The target is an acylphosphatase from a Chloroflexota bacterium.

Target sequence: MKIVSILINGKVQGVGFRAFVLGCANSRGLIGWVKNLRDGRVNIVAGGSEHDLDVFLAAVKSGPPGSKVNHIIVDEVQYDERLNNGLQNFVVVGR

Starting nanobody, numbered sequentially along the chain: EVQLVESGGGVVQPGGSLRLSCVASRIDYSILIMAWYRQTPGNQRDWLATIMFLGGTNYADSVKGRFTVSRDNAKNTVYLQMNSLRPEDTALYYCRDIIFEYWGQGTLVTVSS

Computed backbone of the complex, before any changes:
């Protein structure tokens, strides 16, 4: 299992972006979460196969109608306690 | 604004090798899917190879076995290793960010004796 941490900058809050990400993640069977950050960005931590993650990364750039993705930063993560210790699905975090 | 910068082009004898590099100008931007193209005068740009963020690769038949694409995500850099070069490989080589649709300005490779 590969894990990535993704930061998305743009018009990505208040536009249904987290629900869009959840749909993309579920269609690939990924585990992890998506949350809004106070600075206006969206953070995703996703775990899955390299192929499924690469497909997911390309898909999240599109976003739902009304969104605009300006920048994506991706970091590979060696270990995440939640993903490695029990999380079995993909969830939206926060309000 | 993101700029892609190619480097590593030059003059090489037939049978030789070169390694091209492509780097994004910003650290707050990850190259997700990157492709190499080449162009000779009067022709369209020809696709050569594609690399995904986590390393999936695909190659045009004309270069398979001679060219290898790779990446170093810590450096936000993608490479094209070109081996067994032939005179017909002489071209301007471009990198392209497939997701955000940026082009580099190109680096010239000349294969001649």
């Amino acid at each position: 299992m590969k894990i990535v941490s993704i930061l998305i900058n743009g018009k990505v809050q208040g536009v249904g972006f987290r629900a869009f990400v959840l749909g993309c993640a579920n269609s690939r069977g990924l585990i992890g979460w998506v949350k809004n950050l106070r600075d206006g960005r969206v953070n995703i931590v996703a775990g899955g196969s390299e192929h499924d993650l690469d497909v997911f990364l390309a898909a999240v750039k599109s976003g739902p109608p009304g969104s605009k993705v300006n920048h994506i930063i991706v970091d590979e993560v060696q270990y995440d306690e939640r993903l490695n210790n029990g999380l079995q699905n993909f969830v939206v975090v926060g309000r | 604004e993101v700029q892609l910068v190619e480097s590593g082009g030059g003059v090489v004898q037939p049978g030789g090798s070169l390694r091209l590099s492509c780097v994004a100008s910003r650290i707050d931007y990850s190259i997700l899917i990157m492709a190499w193209y080449r162009q000779t005068p009067g022709n369209q740009r020809d696709w050569l190879a594609t690399i995904m963020f986590l390393g999936g690769t695909n190659y045009a038949d004309s270069v398979k076995g001679r060219f290898t694409v790779s990446r170093d995500n810590a450096k936000n850099t993608v490479y094209l290793q070109m081996n067994s070069l032939r005179p017909e490989d002489t071209a301007l080589y471009y990198c392209r960010d497939i997701i955000f649709e940026y082009w580099g300005q190109g680096t010239l490779v000349t294969v001649s004796s």

All structures and outcomes here are computed predictions, plausible but untested by experiment.

The entry for F100Y lists its predicted effect on binding as unfavorable. In the binder's CDR3, F100 rests against target K61, V69, N70 and I72. Tyrosine adds only a hydroxyl, which may fit poorly there, and the binder can no longer be placed reliably.

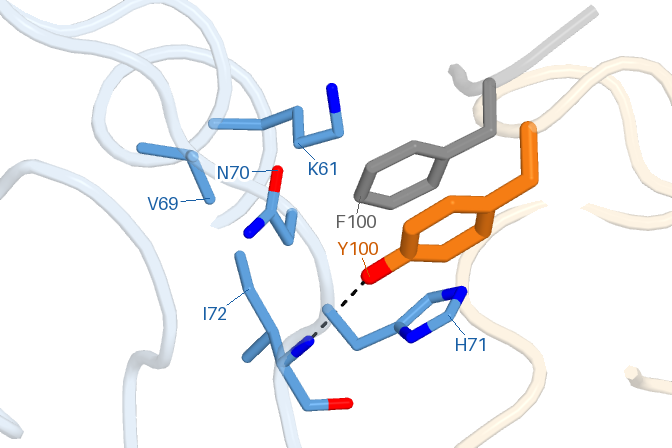
F100Y, with the old side chain gray, the new one orange, and target K61 and V69 through I72 blue. Only one of the repeated predictions is pictured each time, with dashes for its possible hydrogen bonds; the text counts only contacts that most of the models share.

With L54Y in place, the binder is predicted to fall far short of the starting design. In CDR2, L54 lies among target K2, E50, L53, D54 and E76, and its backbone hydrogen-bonds to D54. The variant's position is uncertain, perhaps because the ring is too bulky.

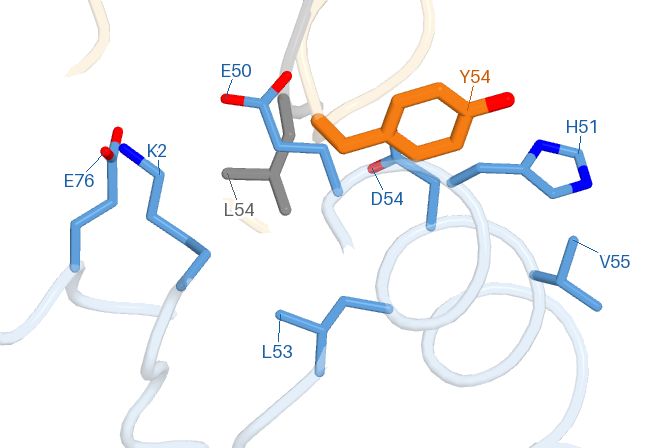
L54Y laid onto the earlier pose, near target K2, E50, L53, D54 and E76.

After D28T+G56T, the binder is expected to hold the target far more loosely than the start does. Binder D28 only grazes target H71 and I73, as binder G56 does target D54. No dependable binding mode emerges, and these faint contacts do not explain why.

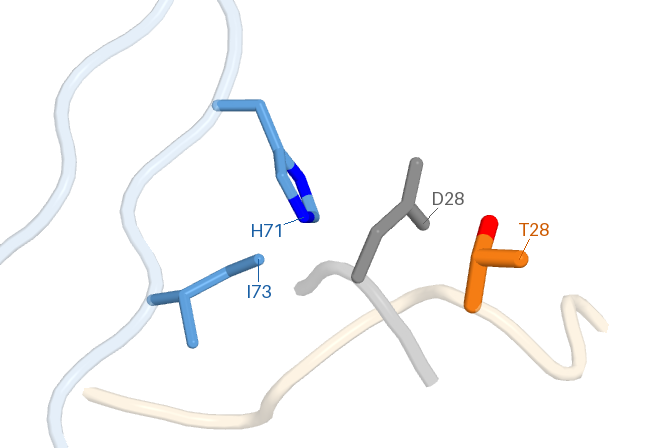
D28T beside target H71 and I73.

The computed effect of R26G on binding is unfavorable. In CDR1, R26 hydrogen-bonds to target H71. Glycine removes the side chain and may loosen the loop, leaving the binder's placement unresolved.

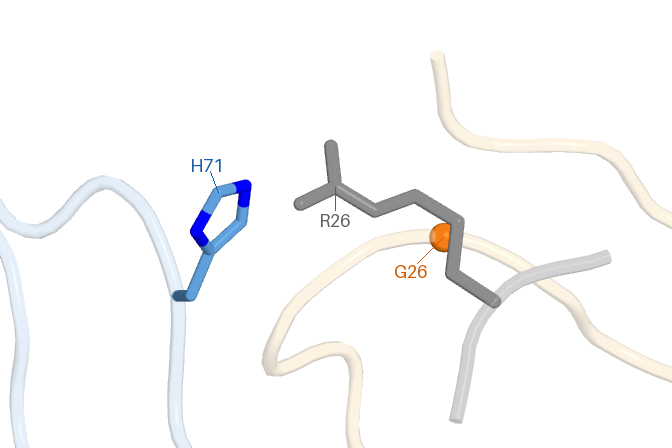
R26G laid onto the earlier pose, beside target H71.

With R26K in place, the binder roughly matches the start in predicted binding, and the change is not kept. Lysine only brushes target H71, so the hydrogen bond seems dispensable. A long or positive side chain may matter more.

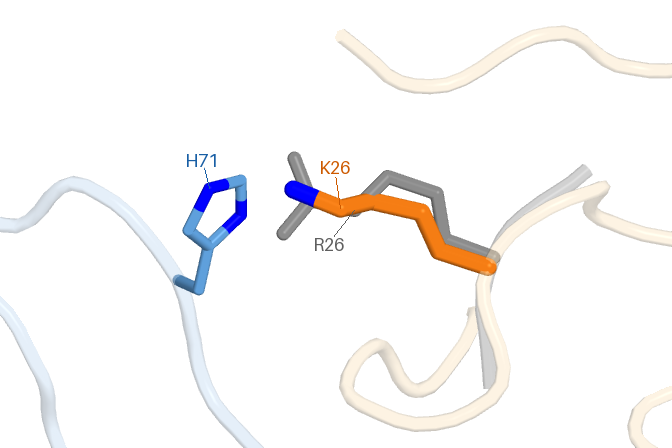
R26K beside target H71.

After F100I, the modelled grip is far looser than at the start. The contacts of binder F100 with target K61, V69, N70 and I72 give way to an uncertain arrangement. Branched isoleucine is also nonpolar, so hydrophobicity alone appears insufficient here.

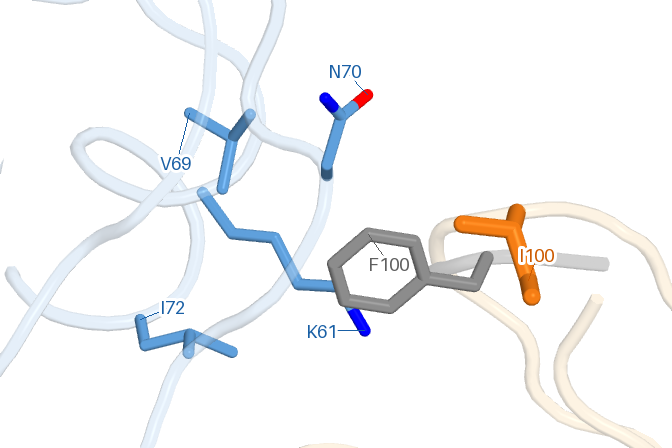
F100I among target K61, V69, N70 and I72.

The entry for Y29S+S30T shows a favorable predicted effect, making this the best design so far. Binder Y29 hardly reaches target I72 and I73, whereas S29 hydrogen-bonds to the I72 backbone. Binder T30 keeps the serine's bonds to the backbones of target I72 and V74, but leans on V74 instead of I73. Binder D28 and F53 also gain contact with target H71 and E76, respectively. Small hydroxyl side chains seem to suit this strand, though neither change is tested alone.

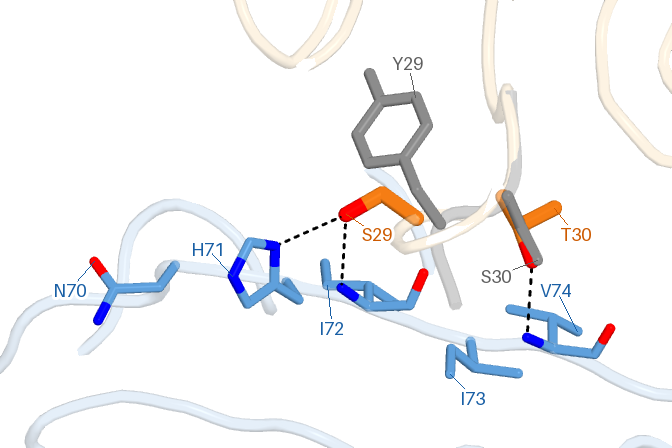
Y29S+S30T along target N70 through V74.

With M52N+I99W in place, the binder is predicted to underperform the best design so far by a wide margin. Binder M52 lies against target D54, and binder I99 against A58 and K61 on the same helix. The variant has no trustworthy placement. Tryptophan may crowd the helix, or the shorter asparagine may lose packing.

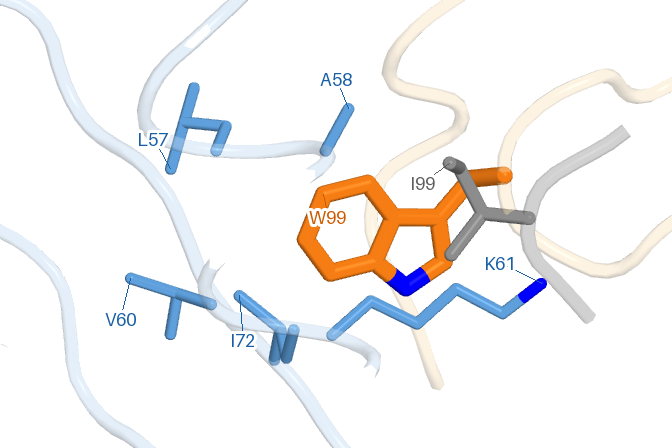
I99W near target L57, A58, V60, K61 and I72.

After I99L, the binder is expected to hold on more tightly than the best design so far, and the change is kept. L99 preserves the contacts with target A58 and K61 and adds a backbone hydrogen bond to K61, although binder F53 loses touch with target E76. Moving the side chain's branch point may let the loop settle better against the helix.

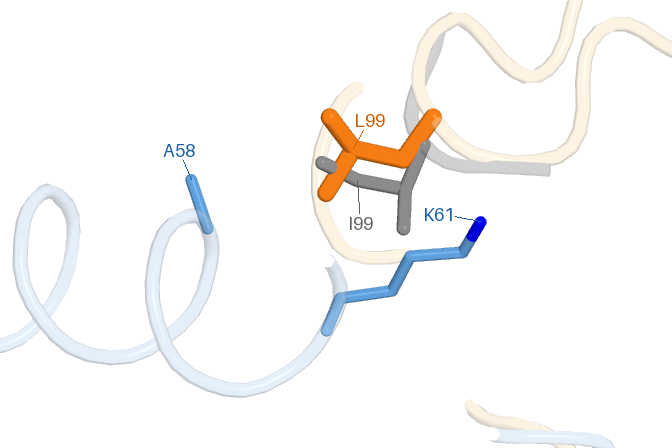
I99L against target A58 and K61.

The computed effect of F53K is strongly unfavorable. Binder F53 covers target L57 and V74 while its backbone bonds to target D54. With lysine the complex is poorly defined, plausibly because a charge replaces the ring over this nonpolar patch.

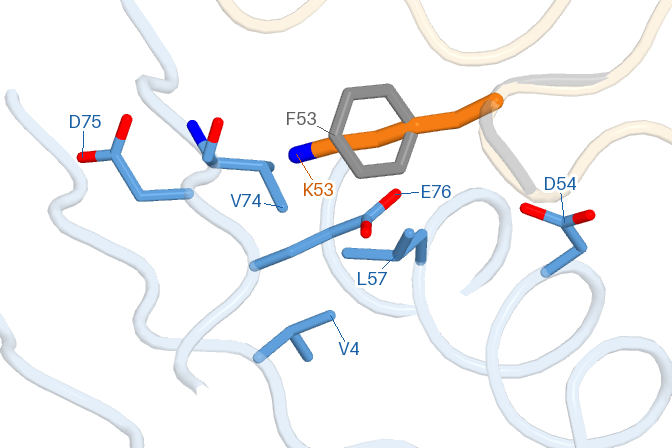
F53K laid onto the earlier pose, near target D54, L57 and V74.

With L54E in place, predicted binding falls far below the best design so far. Binder L54 sits among target E50, L53, D54 and E76, a largely acidic group. Glutamate is probably repelled, and the variant finds no convincing position.

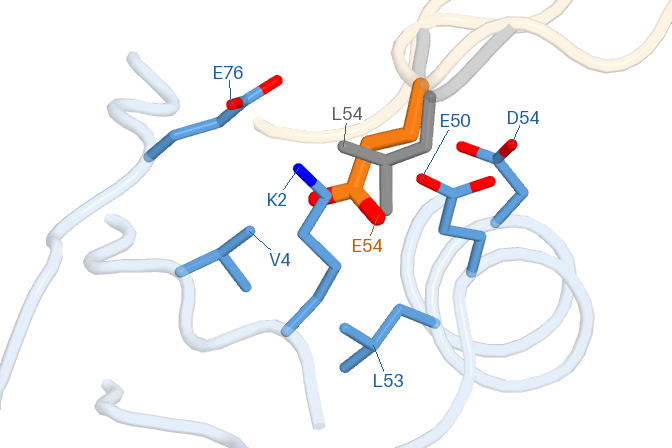
L54E laid onto the earlier pose, near target E50, L53, D54 and E76.

After F53Y+F100T, the modelled hold is looser than that of the best design so far. Binder Y53 keeps the phenylalanine's contacts and adds a hydrogen bond to the backbone of target V74. T100, however, gives up target K61, N70 and I72, and binder L99 loses its contact with A58 and its bond to K61. The CDR3 losses may outweigh the gains, which also include binder T30 bonding to target I72 and binder L32 reaching K61.

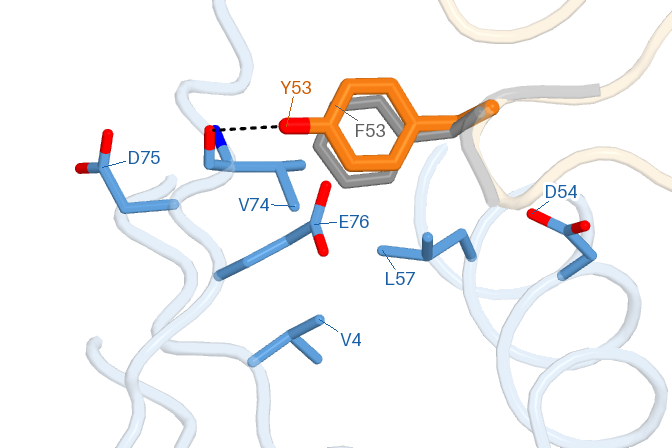
F53Y near target D54, L57 and V74.

The entry for G56T shows a favorable predicted effect, and the change is carried forward. Where glycine only skims target D54, T56 rests against it and hydrogen-bonds to it through both backbone and side chain. The backbone of binder G55 also bonds to D54, and binder S29 settles against target I72, while binder L99 loses its bond to K61. Surrounding the carboxylate with donors probably helps. The same change fares badly alongside D28T in the starting design, so context seems to matter.

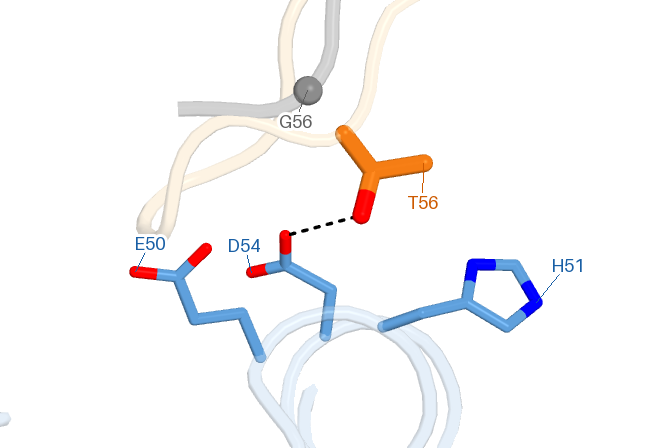
G56T beside target E50, H51 and D54.

With S29Y+T30N in place, the binder is predicted to trail the best design so far badly. Both positions lose their bonds to target I72. Y29 merely grazes target H71, and N30 retains only a bond to the backbone of target V74. Binder D28 and L32 also let go of target H71 and L57, respectively. The larger side chains seem to disrupt pairing with the strand.

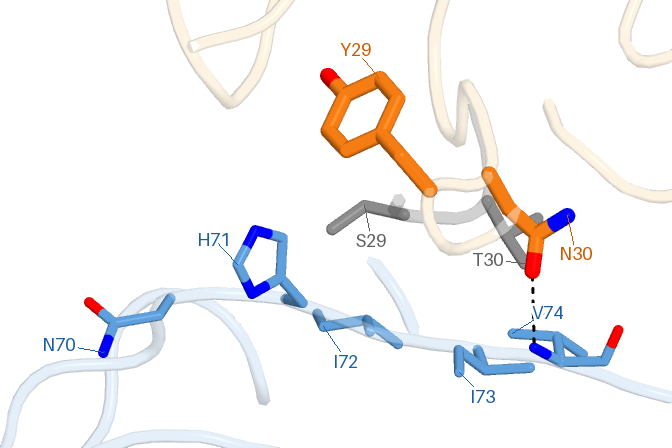
S29Y+T30N along target N70 through V74.

After D28T+F100D, the binder is expected to hold on more tightly, and this becomes the best design so far. D100 trades the ring's contacts with target K61 and I72 for a salt bridge to K61. T28 loses the aspartate's hydrogen bond and packing with target H71, and only skims H71 and I73. Binder L32 shifts from target I72 to K61, and binder S29 stops leaning on I72. The charge pair is the likeliest source of the gain, but the changes are not separated.

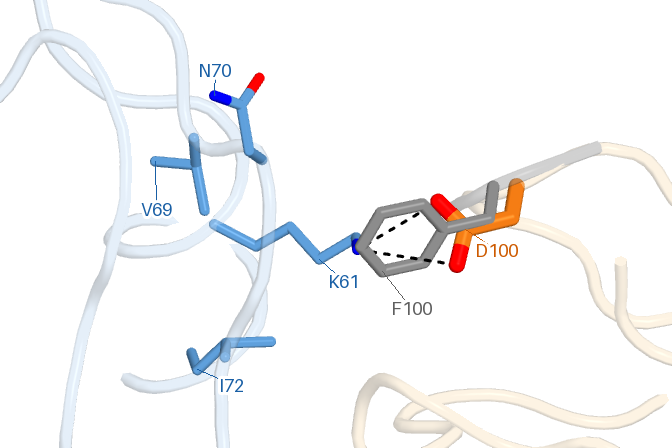
F100D near target K61, V69, N70 and I72.

The computed effect of T30E+T56R is strongly unfavorable. Binder T30 bonds to the backbones of target I72 and V74, and binder T56 engages target E50, H51 and D54. The variant cannot be placed with confidence. Either long, charged side chain may overfill a close fit, even though arginine complements the nearby acids.

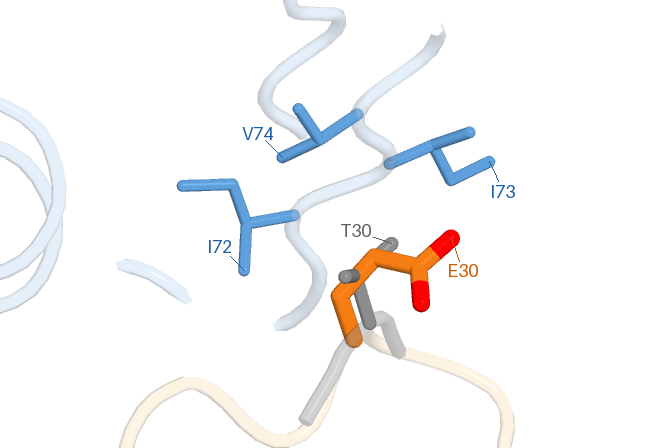
T30E beside target I72, I73 and V74.

With I33L in place, the binder underperforms the best design so far in predicted binding. Binder I33 has only glancing contact with target A58, and L33 has no lasting contact. So small a difference does not explain the result.

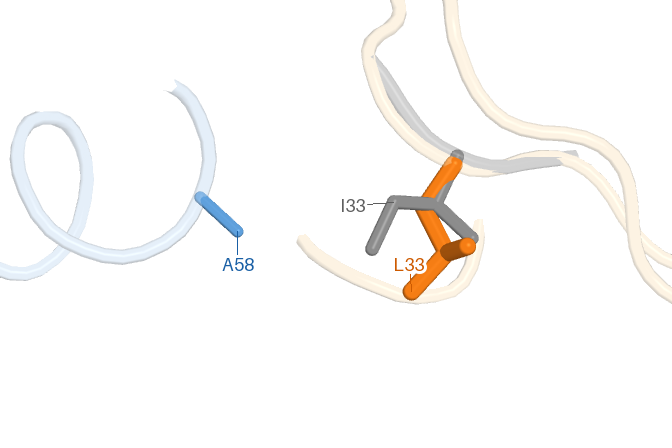
I33L near target A58.

After M52E+F53Y, the modelled grip is far looser than that of the best design so far. Binder M52 adjoins target D54, and binder F53 covers target L57 and V74, but the variant's placement is unclear. Since Y53 keeps its contacts in an earlier design, repulsion between binder E52 and target D54 is the likelier, though unproven, cause.

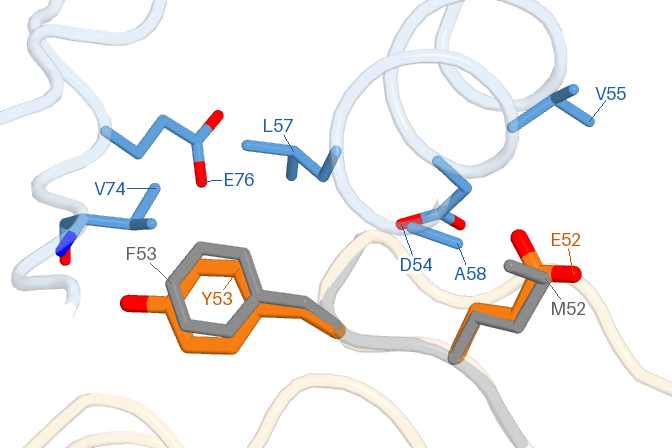
M52E+F53Y laid onto the earlier pose, near target D54, L57 and V74.

The entry for T30I+I33P lists a strongly unfavorable predicted effect. Isoleucine removes the hydroxyl that binder T30 offers to the backbones of target I72 and V74. Proline, replacing a residue that scarcely meets target A58, may distort the binder's backbone. Either could explain why no reliable complex emerges.

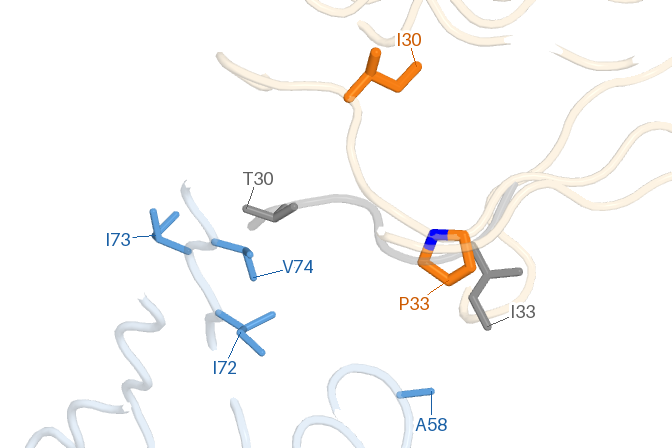
T30I+I33P laid onto the earlier pose, near target A58, I72, I73 and V74.

The best design overall carries D28T+Y29S+S30T+G56T+I99L+F100D. It is predicted to bind far better than the start, with a confidently modelled interface.

Final sequence: EVQLVESGGGVVQPGGSLRLSCVASRITSTILIMAWYRQTPGNQRDWLATIMFLGTTNYADSVKGRFTVSRDNAKNTVYLQMNSLRPEDTALYYCRDILDEYWGQGTLVTVSS

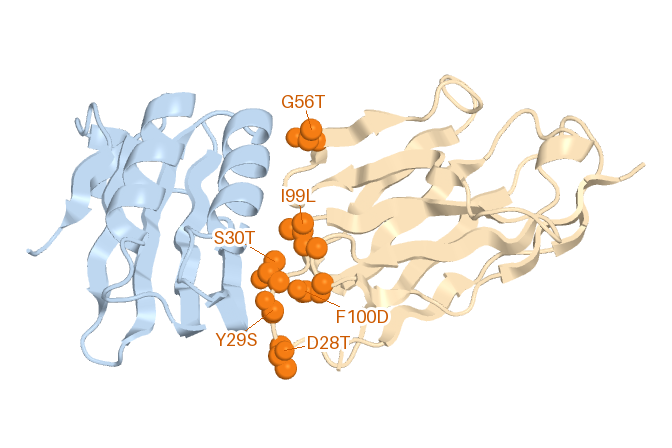
The final complex, with the target pale blue, the binder pale orange and the changed side chains as orange spheres.

The predictions favor a binder that grips both the target strand at I72 to V74 and the helix from E50 to K61. Along the strand, they favor small hydroxyl residues at binder positions 29 and 30, bonded to the target's backbone. Nonpolar binder L32 and F53 cover target L57, with F53 also reaching V74, and binder L54 fits against target V4, E50 and L53. Target D54 is the hub for CDR2, taking contact from M52, backbone bonds from positions 53 to 56 and a side-chain bond from T56. In CDR3, the favored pairing is L99 against target A58 and K61, with D100 matching the charge of K61.

The predictions argue against lysine at binder position 53, glutamate or tyrosine at 54, glycine at 26, leucine at 33, and tyrosine or isoleucine at 100. Less certainly, because these changes come in pairs, they also disfavor larger residues at 29, 30, 56 and 99, and asparagine or glutamate at 52.